The target is a bacterial GCN5-related N-acetyltransferase.

Target sequence: MYIRIAIDDDLNALATLFDEYRMCLGRESNLKDCKAFIQARLFENDSVIFLAFKSDVPVGFIQLFPSYSTILLKPLWYFDDLFVLEDYRGSGIATALVAKAKELADEAQVVAVRRDNIEGEGFLLI

Starting minibinder sequence: RMSMREVGRLFDAGSEEVIEVLARYAREAARELPDRDVLLRQVERIRNEPDPRVASRKLANMLIQMLWRIKHR

Modelled complex:
């Protein structure tokens, strides 16, 4: 398993994973709009996406968005979009994606914040 | 050479001086990566963002990613 930052050439892999993610959240398949959305994120450079691979197969992602913290009076990276293909869950891929996002944030000294449930550091797993 | 920590401090600076500095380092970083033609076009496009704080944030976000990619290649 390895994890790297997504680039423009990853558009089709990301669109497929985002479509699967959205369907797990109860949305209808819409690959065309997933492609357009991802292309805009890559084009505008207003998010960071890590891709996870197992045996060269893209199996999951995490997306971070720059934002701001009023409490901390500084910028932060907000991440809410975390997904691993169902057949690959339970092998530590989601944990590794979060760890990579935190590594990047730590190196940049920018705070990384998950979408919080009120009680702690939970994910809204689908 | 600018460190990822220094870039992190500039996310919302929003001055023309900061934008110019970020763009310069972003061009340097982009030239070290295989997708440099795409990246260089993106740098110039972002420099023309009408809101200087948006330009600064996008350039900083872009530069951090490129520095991370260079470090981990």
């Amino acid at each position: 398993m390895y994890i790297r930052i997504a680039i423009d050439d990853d558009l089709n892999a990301l669109a497929t994973l985002f479509d699967e993610y959205r369907m797990c959240l109860g949305r209808e398949s819409n690959l065309k709009d997933c492609k357009a959305f991802i292309q805009a994120r890559l084009f505008e450079n207003d998010s960071v996406i890590f891709l996870a691979f197992k045996s060269d197969v893209p199996v999951g992602f995490i997306q971070l968005f720059p934002s701001y913290s009023t409490i901390l009076l500084k910028p932060l990276w907000y991440f809410d979009d975390l997904f691993v293909l169902e057949d690959y869950r339970g092998s530590g891929i989601a944990t590794a994606l979060v760890a990579k996002a935190k590594e990047l944030a730590d190196e940049a000294q920018v705070v990384a914040v998950r979408r919080d449930n009120i009680e702690g550091e939970g994910f809204l797993l689908i | 050479r600018m460190s990822m920590r220094e870039v992190g401090r500039l996310f919302d600076a929003g001055s023309e001086e900061v934008i110019e500095v970020l763009a310069r380092y972003a061009r340097e970083a982009a030239r070290e990566l295989p997708d440099r033609d795409v990246l260089l076009r993106q740098v110039e496009r972002i420099r023309n963002e009408p809101d200087p704080r948006v330009a600064s944030r996008k350039l900083a976000n872009m530069l951090i990613q490129m520095l991370w990619r260079i470090k981990h290649r």

All structures and effects on binding described here are computed, not measured.

Problem: What does R5K, in the binder's first helix, do to the starting design?

Solution: The change is predicted to be neutral. K5 still lies against target Q109 but drops the hydrogen bond that arginine makes to it, so that bond seems to matter little. The starting design remains the reference.

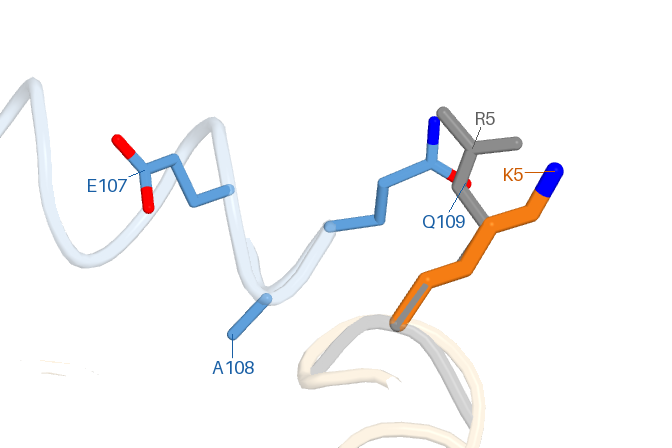
R5K near target E107, A108 and Q109, with the old side chain in gray, the new one in orange and target residues in blue. Throughout, dashed lines are the polar contacts of just the one model drawn; a bond that most other predictions lack is treated as absent in the text.

Problem: How does the binder fare with M4I/I46H, in its first and third helices?

Solution: The pair is computed to be favorable. I4 covers target E107 and A108, as methionine does. H46 keeps isoleucine's contact with target N45, adds a hydrogen bond to it and reaches E44. Histidine plausibly suits this polar patch, but the credit cannot be divided between the changes. This mutant becomes the reference.

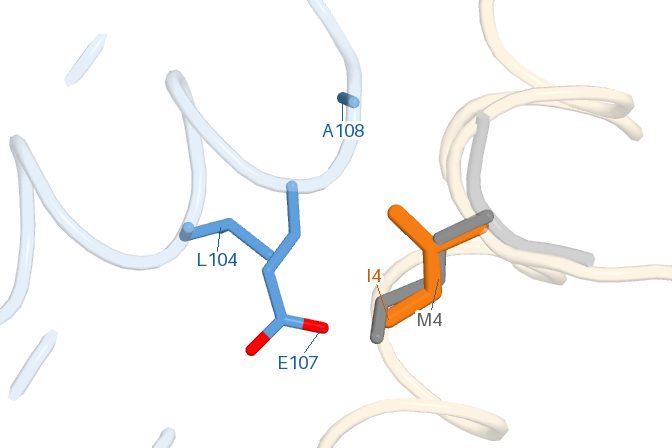
M4I beside target L104, E107 and A108.

Problem: What happens with W68Y, in the binder's fourth helix?

Solution: Predicted stability is essentially unchanged. Both rings rest on target I5, F50, E103, L104 and E107. Tyrosine adds a hydrogen bond to E103, and binder H72 gains one to E107, without a net benefit. Aromatic coverage may be what counts here. The reference keeps W68.

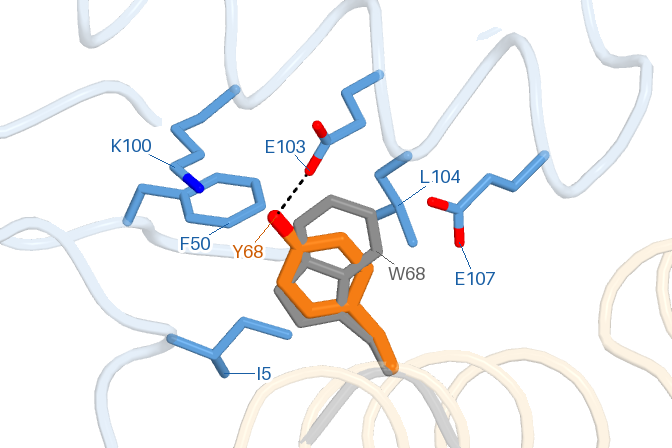
W68Y among target I5, F50, K100, E103, L104 and E107.

Problem: What is the effect of N61Y, also in the fourth helix?

Solution: It is predicted to destabilize the complex. N61 hydrogen-bonds to the backbone of target N45 and S47. Tyrosine touches more of the target, including P66 and W77, and bonds to the backbone of V48 and L64 instead. Meanwhile, binder Q65 loses its bond to target S47. The small amide probably fits this loop in a way the ring cannot, and N61 stays.

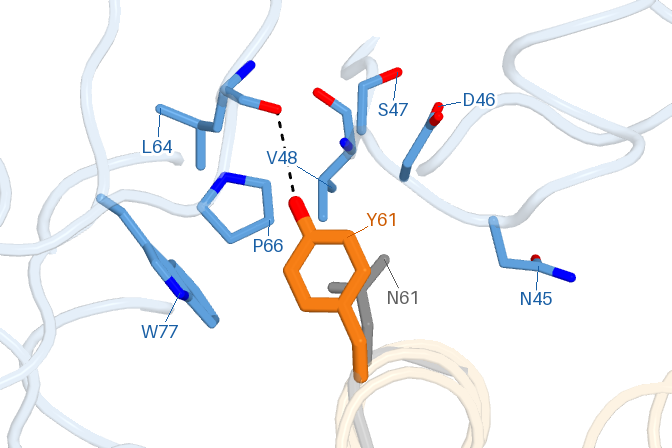
N61Y with target N45, D46, S47, V48, L64, P66 and W77.

Problem: Where does Q42H, in the third helix, leave the design?

Solution: This mutant is predicted to be beneficial. Glutamine's hydrogen bond to target N45 gives way to one from histidine to target D8, and the ring settles against F43. Binder V38 also meets target D8. Histidine may work by serving an acidic and an aromatic neighbor at once. H42 joins the reference.

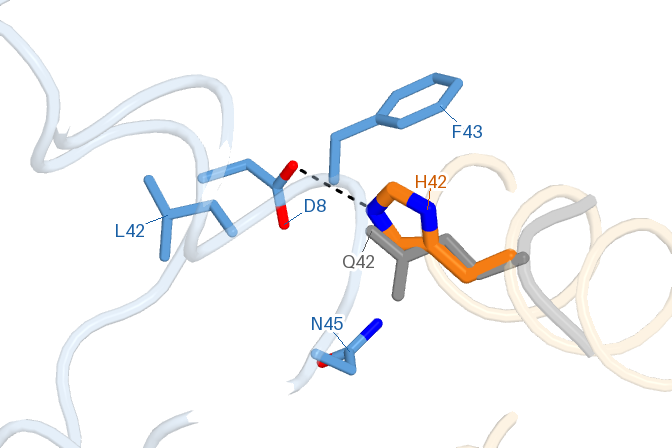
Q42H near target D8, L42, F43 and N45.

Problem: What follows from K58E, in the fourth helix?

Solution: The change is computed to be strongly unfavorable. K58 lies against target E44 and forms a salt bridge with it. Glutamate removes both interactions and brings negative charges together, the likely source of the penalty. K58 is retained.

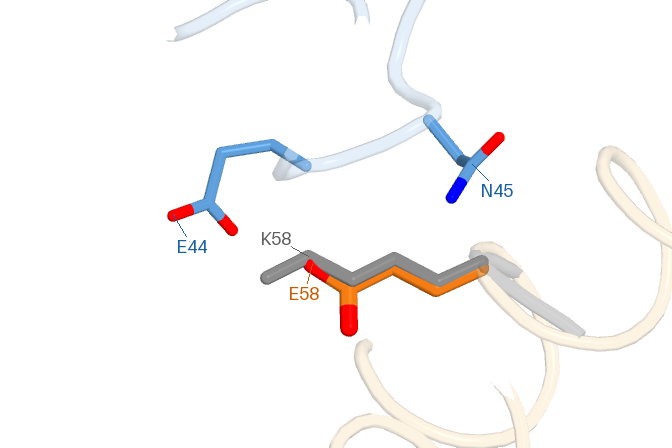
K58E beside target E44 and N45.

Problem: How does the first helix respond to I4R?

Solution: The complex is predicted to be greatly destabilized. R4 gains a salt bridge with target E107 but gives up isoleucine's contact with A108. It also presses on the binder's own W68, which trades its packing on target E103 and E107 for a hydrogen bond to E103. The new charge pair apparently cannot repay the disturbed packing, so I4 stays.

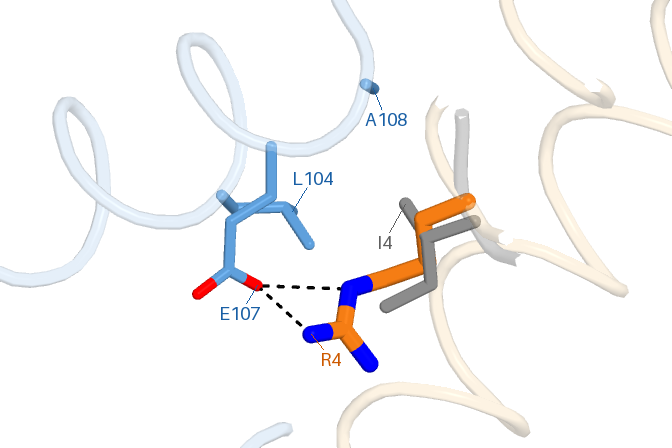
I4R near target L104, E107 and A108.

Problem: What do the first-helix changes R5A/F11Y do together?

Solution: They are predicted to be beneficial. Like arginine, A5 touches target Q109 and makes a backbone-to-backbone hydrogen bond with E107, which needs no long side chain. Y11 sits against target P66, as F11 does. These unchanged contacts neither explain the gain nor show which change supplies it. Both enter the reference.

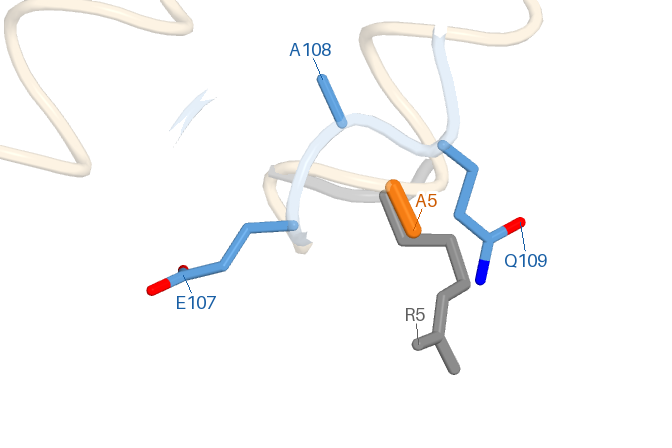
R5A alongside target E107, A108 and Q109.

Problem: How does I4V compare with the reference?

Solution: The computed effect is unfavorable. Valine touches the same target residues, E107 and A108, so the contacts alone give no reason. Being a carbon smaller, it may fill the space less completely. The reference holds on to I4.

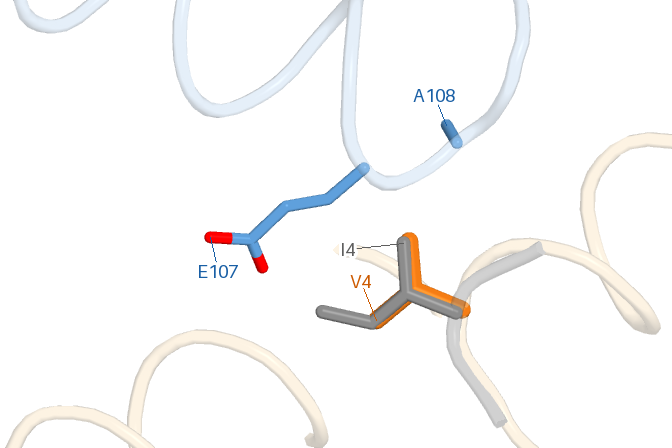
I4V against target E107 and A108.

Problem: What comes of R9L/M62F, in the first and fourth helices?

Solution: This mutant is predicted to be highly deleterious. R9 only grazes target Q109, and L9 has no lasting contact. F62 meets target N45, as methionine does, but binder H46 loses its hold on target E44 and its hydrogen bond to N45, while binder N61 loses its bond to S47. New bonds from binder K58 do not make up the difference. The rigid ring may crowd this polar network, although neither change is tested alone. Both are dropped.

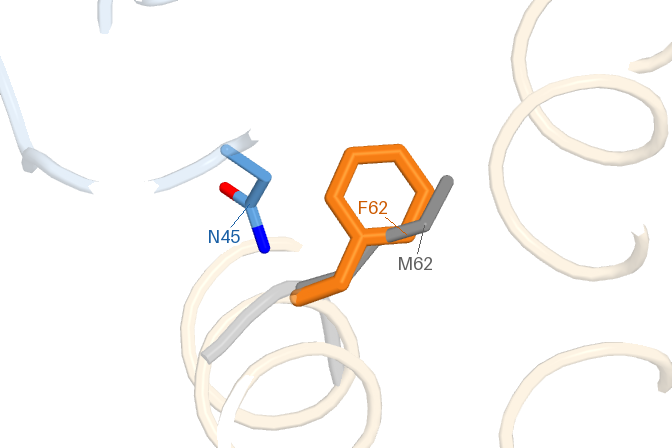
M62F next to target N45.

Problem: What does V21E do in the binder's second helix?

Solution: It is predicted to be neutral. Neither side chain has a persistent contact with the target. Binder D35 comes close to the similarly charged target D8, at no evident cost. The reference is unchanged.

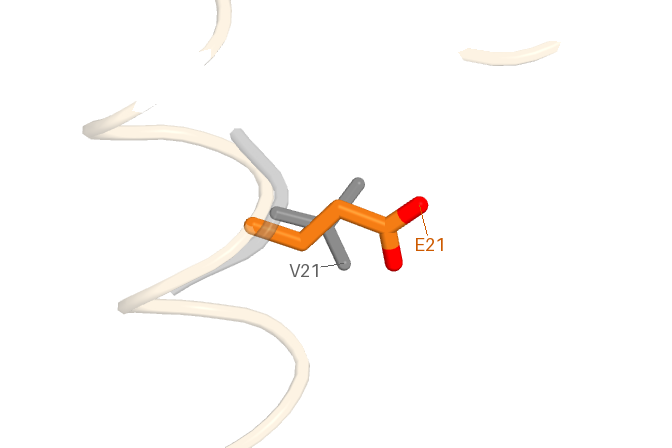
V21E, with no target residue close enough to be drawn.

Problem: What about D12I, in the loop after the first helix?

Solution: The computed effect is negligible. D12 touches and hydrogen-bonds to target Y68, whereas isoleucine lies against K74 and P75. Binder Y11 moves from target P66 to W77 and V110, and binder H46 and N61 lose their bonds to target N45. Gains and losses appear to cancel, and D12 remains.

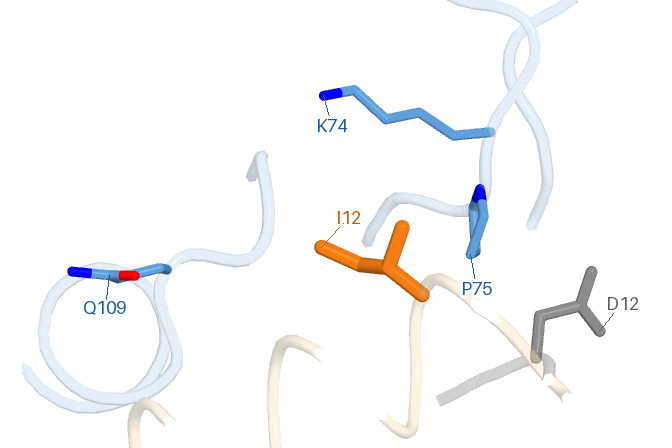
D12I near target K74, P75 and Q109, with the old binder laid onto the new pose.

Problem: How does G8Q, in the first helix, affect the complex?

Solution: It is predicted to stabilize the complex. Glycine scarcely reaches target A108, while glutamine extends across W77, A108 and V110. Binder R9 gains a hydrogen bond to the target's A108 backbone, although binder D12 and N61 lose bonds elsewhere. Filling vacant space probably helps, as may glutamine's greater preference for a helix. Q8 is carried forward.

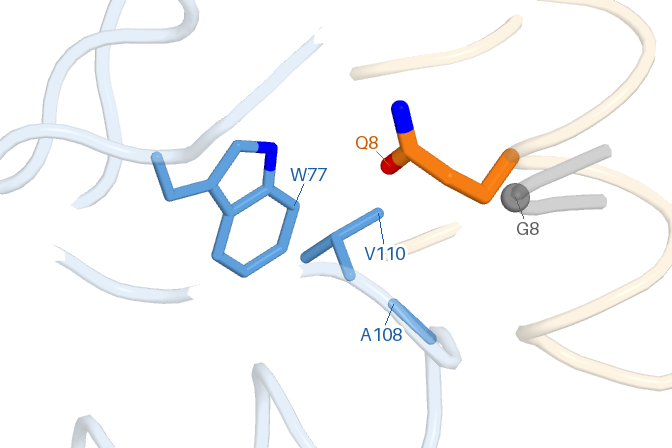
G8Q with target W77, A108 and V110.

Problem: What is the result of I64Y, in the fourth helix?

Solution: The prediction is strongly unfavorable. I64 rests on target W77. Tyrosine touches A108 as well, but binder Q8 and R9 lose their contacts with that residue, and binder Y11 shifts from target P66 to Y68. The larger ring seems to compete with the first helix for room. I64 is kept.

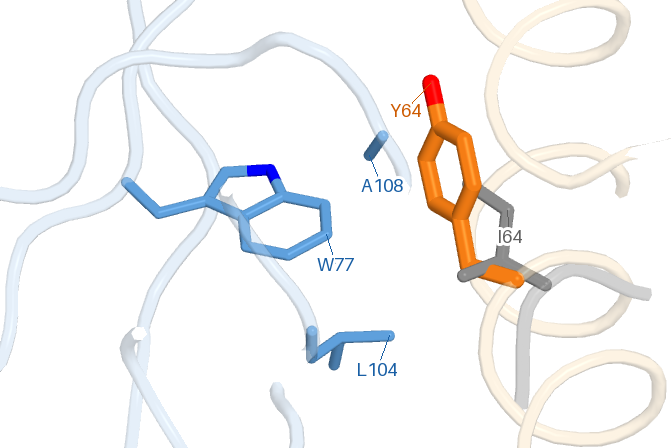
I64Y among target W77, L104 and A108.

Problem: What does V18A, in the second helix, bring?

Solution: The change is computed to be favorable. Neither residue makes a steady contact with the target, so any effect is presumably indirect, perhaps through alanine's helix preference or the binder's internal packing. Binder R9 switches its hydrogen bond from target A108 to Q109, and binder D12 regains target Y68, but these shifts do not clearly explain the gain. This mutant is the new reference.

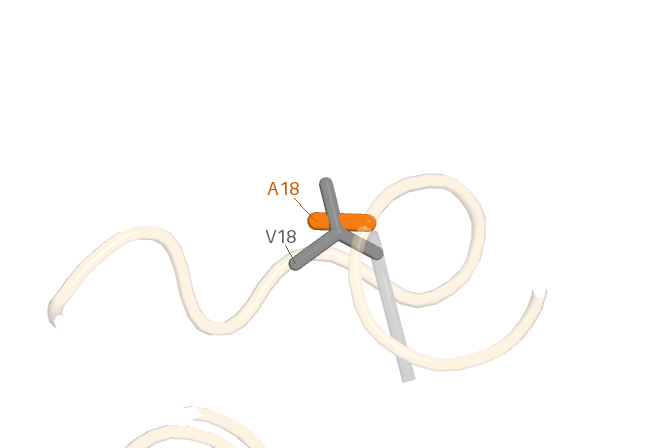
V18A, with no target residue near enough to be shown.

Problem: What happens when A5R returns arginine to the first helix?

Solution: A neutral effect is predicted. The backbone bond to target E107 and the contact with Q109 persist, though binder R9 loses its bond to Q109 and binder I64 leaves target W77. Position 5 appears tolerant, which hints that F11Y drives the earlier paired gain, albeit in a different background. A5 stays.

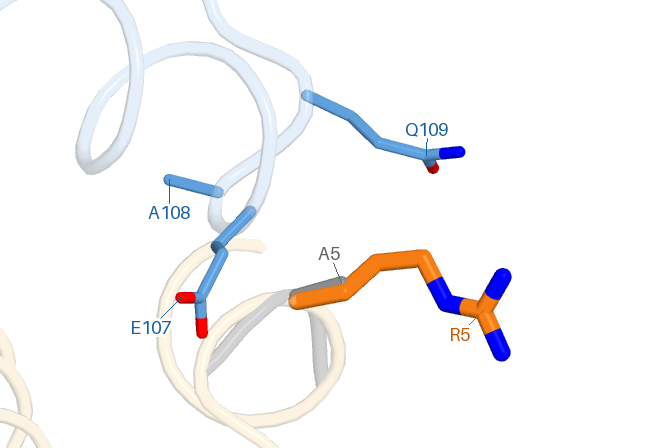
A5R beside target E107, A108 and Q109.

The best design overall is the V18A mutant, which carries M4I/R5A/G8Q/F11Y/V18A/Q42H/I46H. It is predicted to be far more favorable than the start, and its interface is modelled with confidence.

Final sequence: RMSIAEVQRLYDAGSEEAIEVLARYAREAARELPDRDVLLRHVERHRNEPDPRVASRKLANMLIQMLWRIKHR

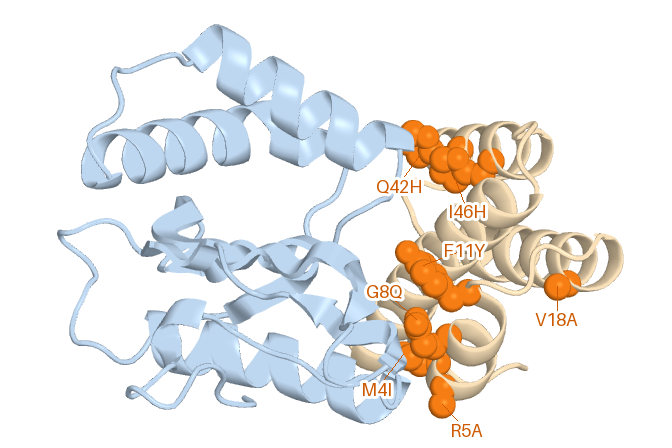
The final complex, with the target in pale blue, the binder in pale orange and side chains that differ from the start as orange spheres.

Against the target surface formed by W77, E107, A108 and V110, the predictions favor close-fitting binder side chains: isoleucine at 4 and 64, and glutamine rather than glycine at 8. An aromatic ring at binder 68, either tryptophan or tyrosine, covers target I5, F50 and L104. Binder positions 5 and 12 are more forgiving.

Along target F43 to S47, the predictions favor polar partners: binder H42 for target F43 and nearby D8, K58 for the charge on E44, and N61 for the loop backbone. Binder H46, introduced together with I4, bonds to target N45. Away from the interface, alanine is preferred to valine at binder 18.

The changes to avoid, by these predictions, are an acid at binder 58, arginine or valine at 4, tyrosine at 61 or 64, and the R9L/M62F pair. Extra contacts seem to be worth little when they displace those of their neighbors.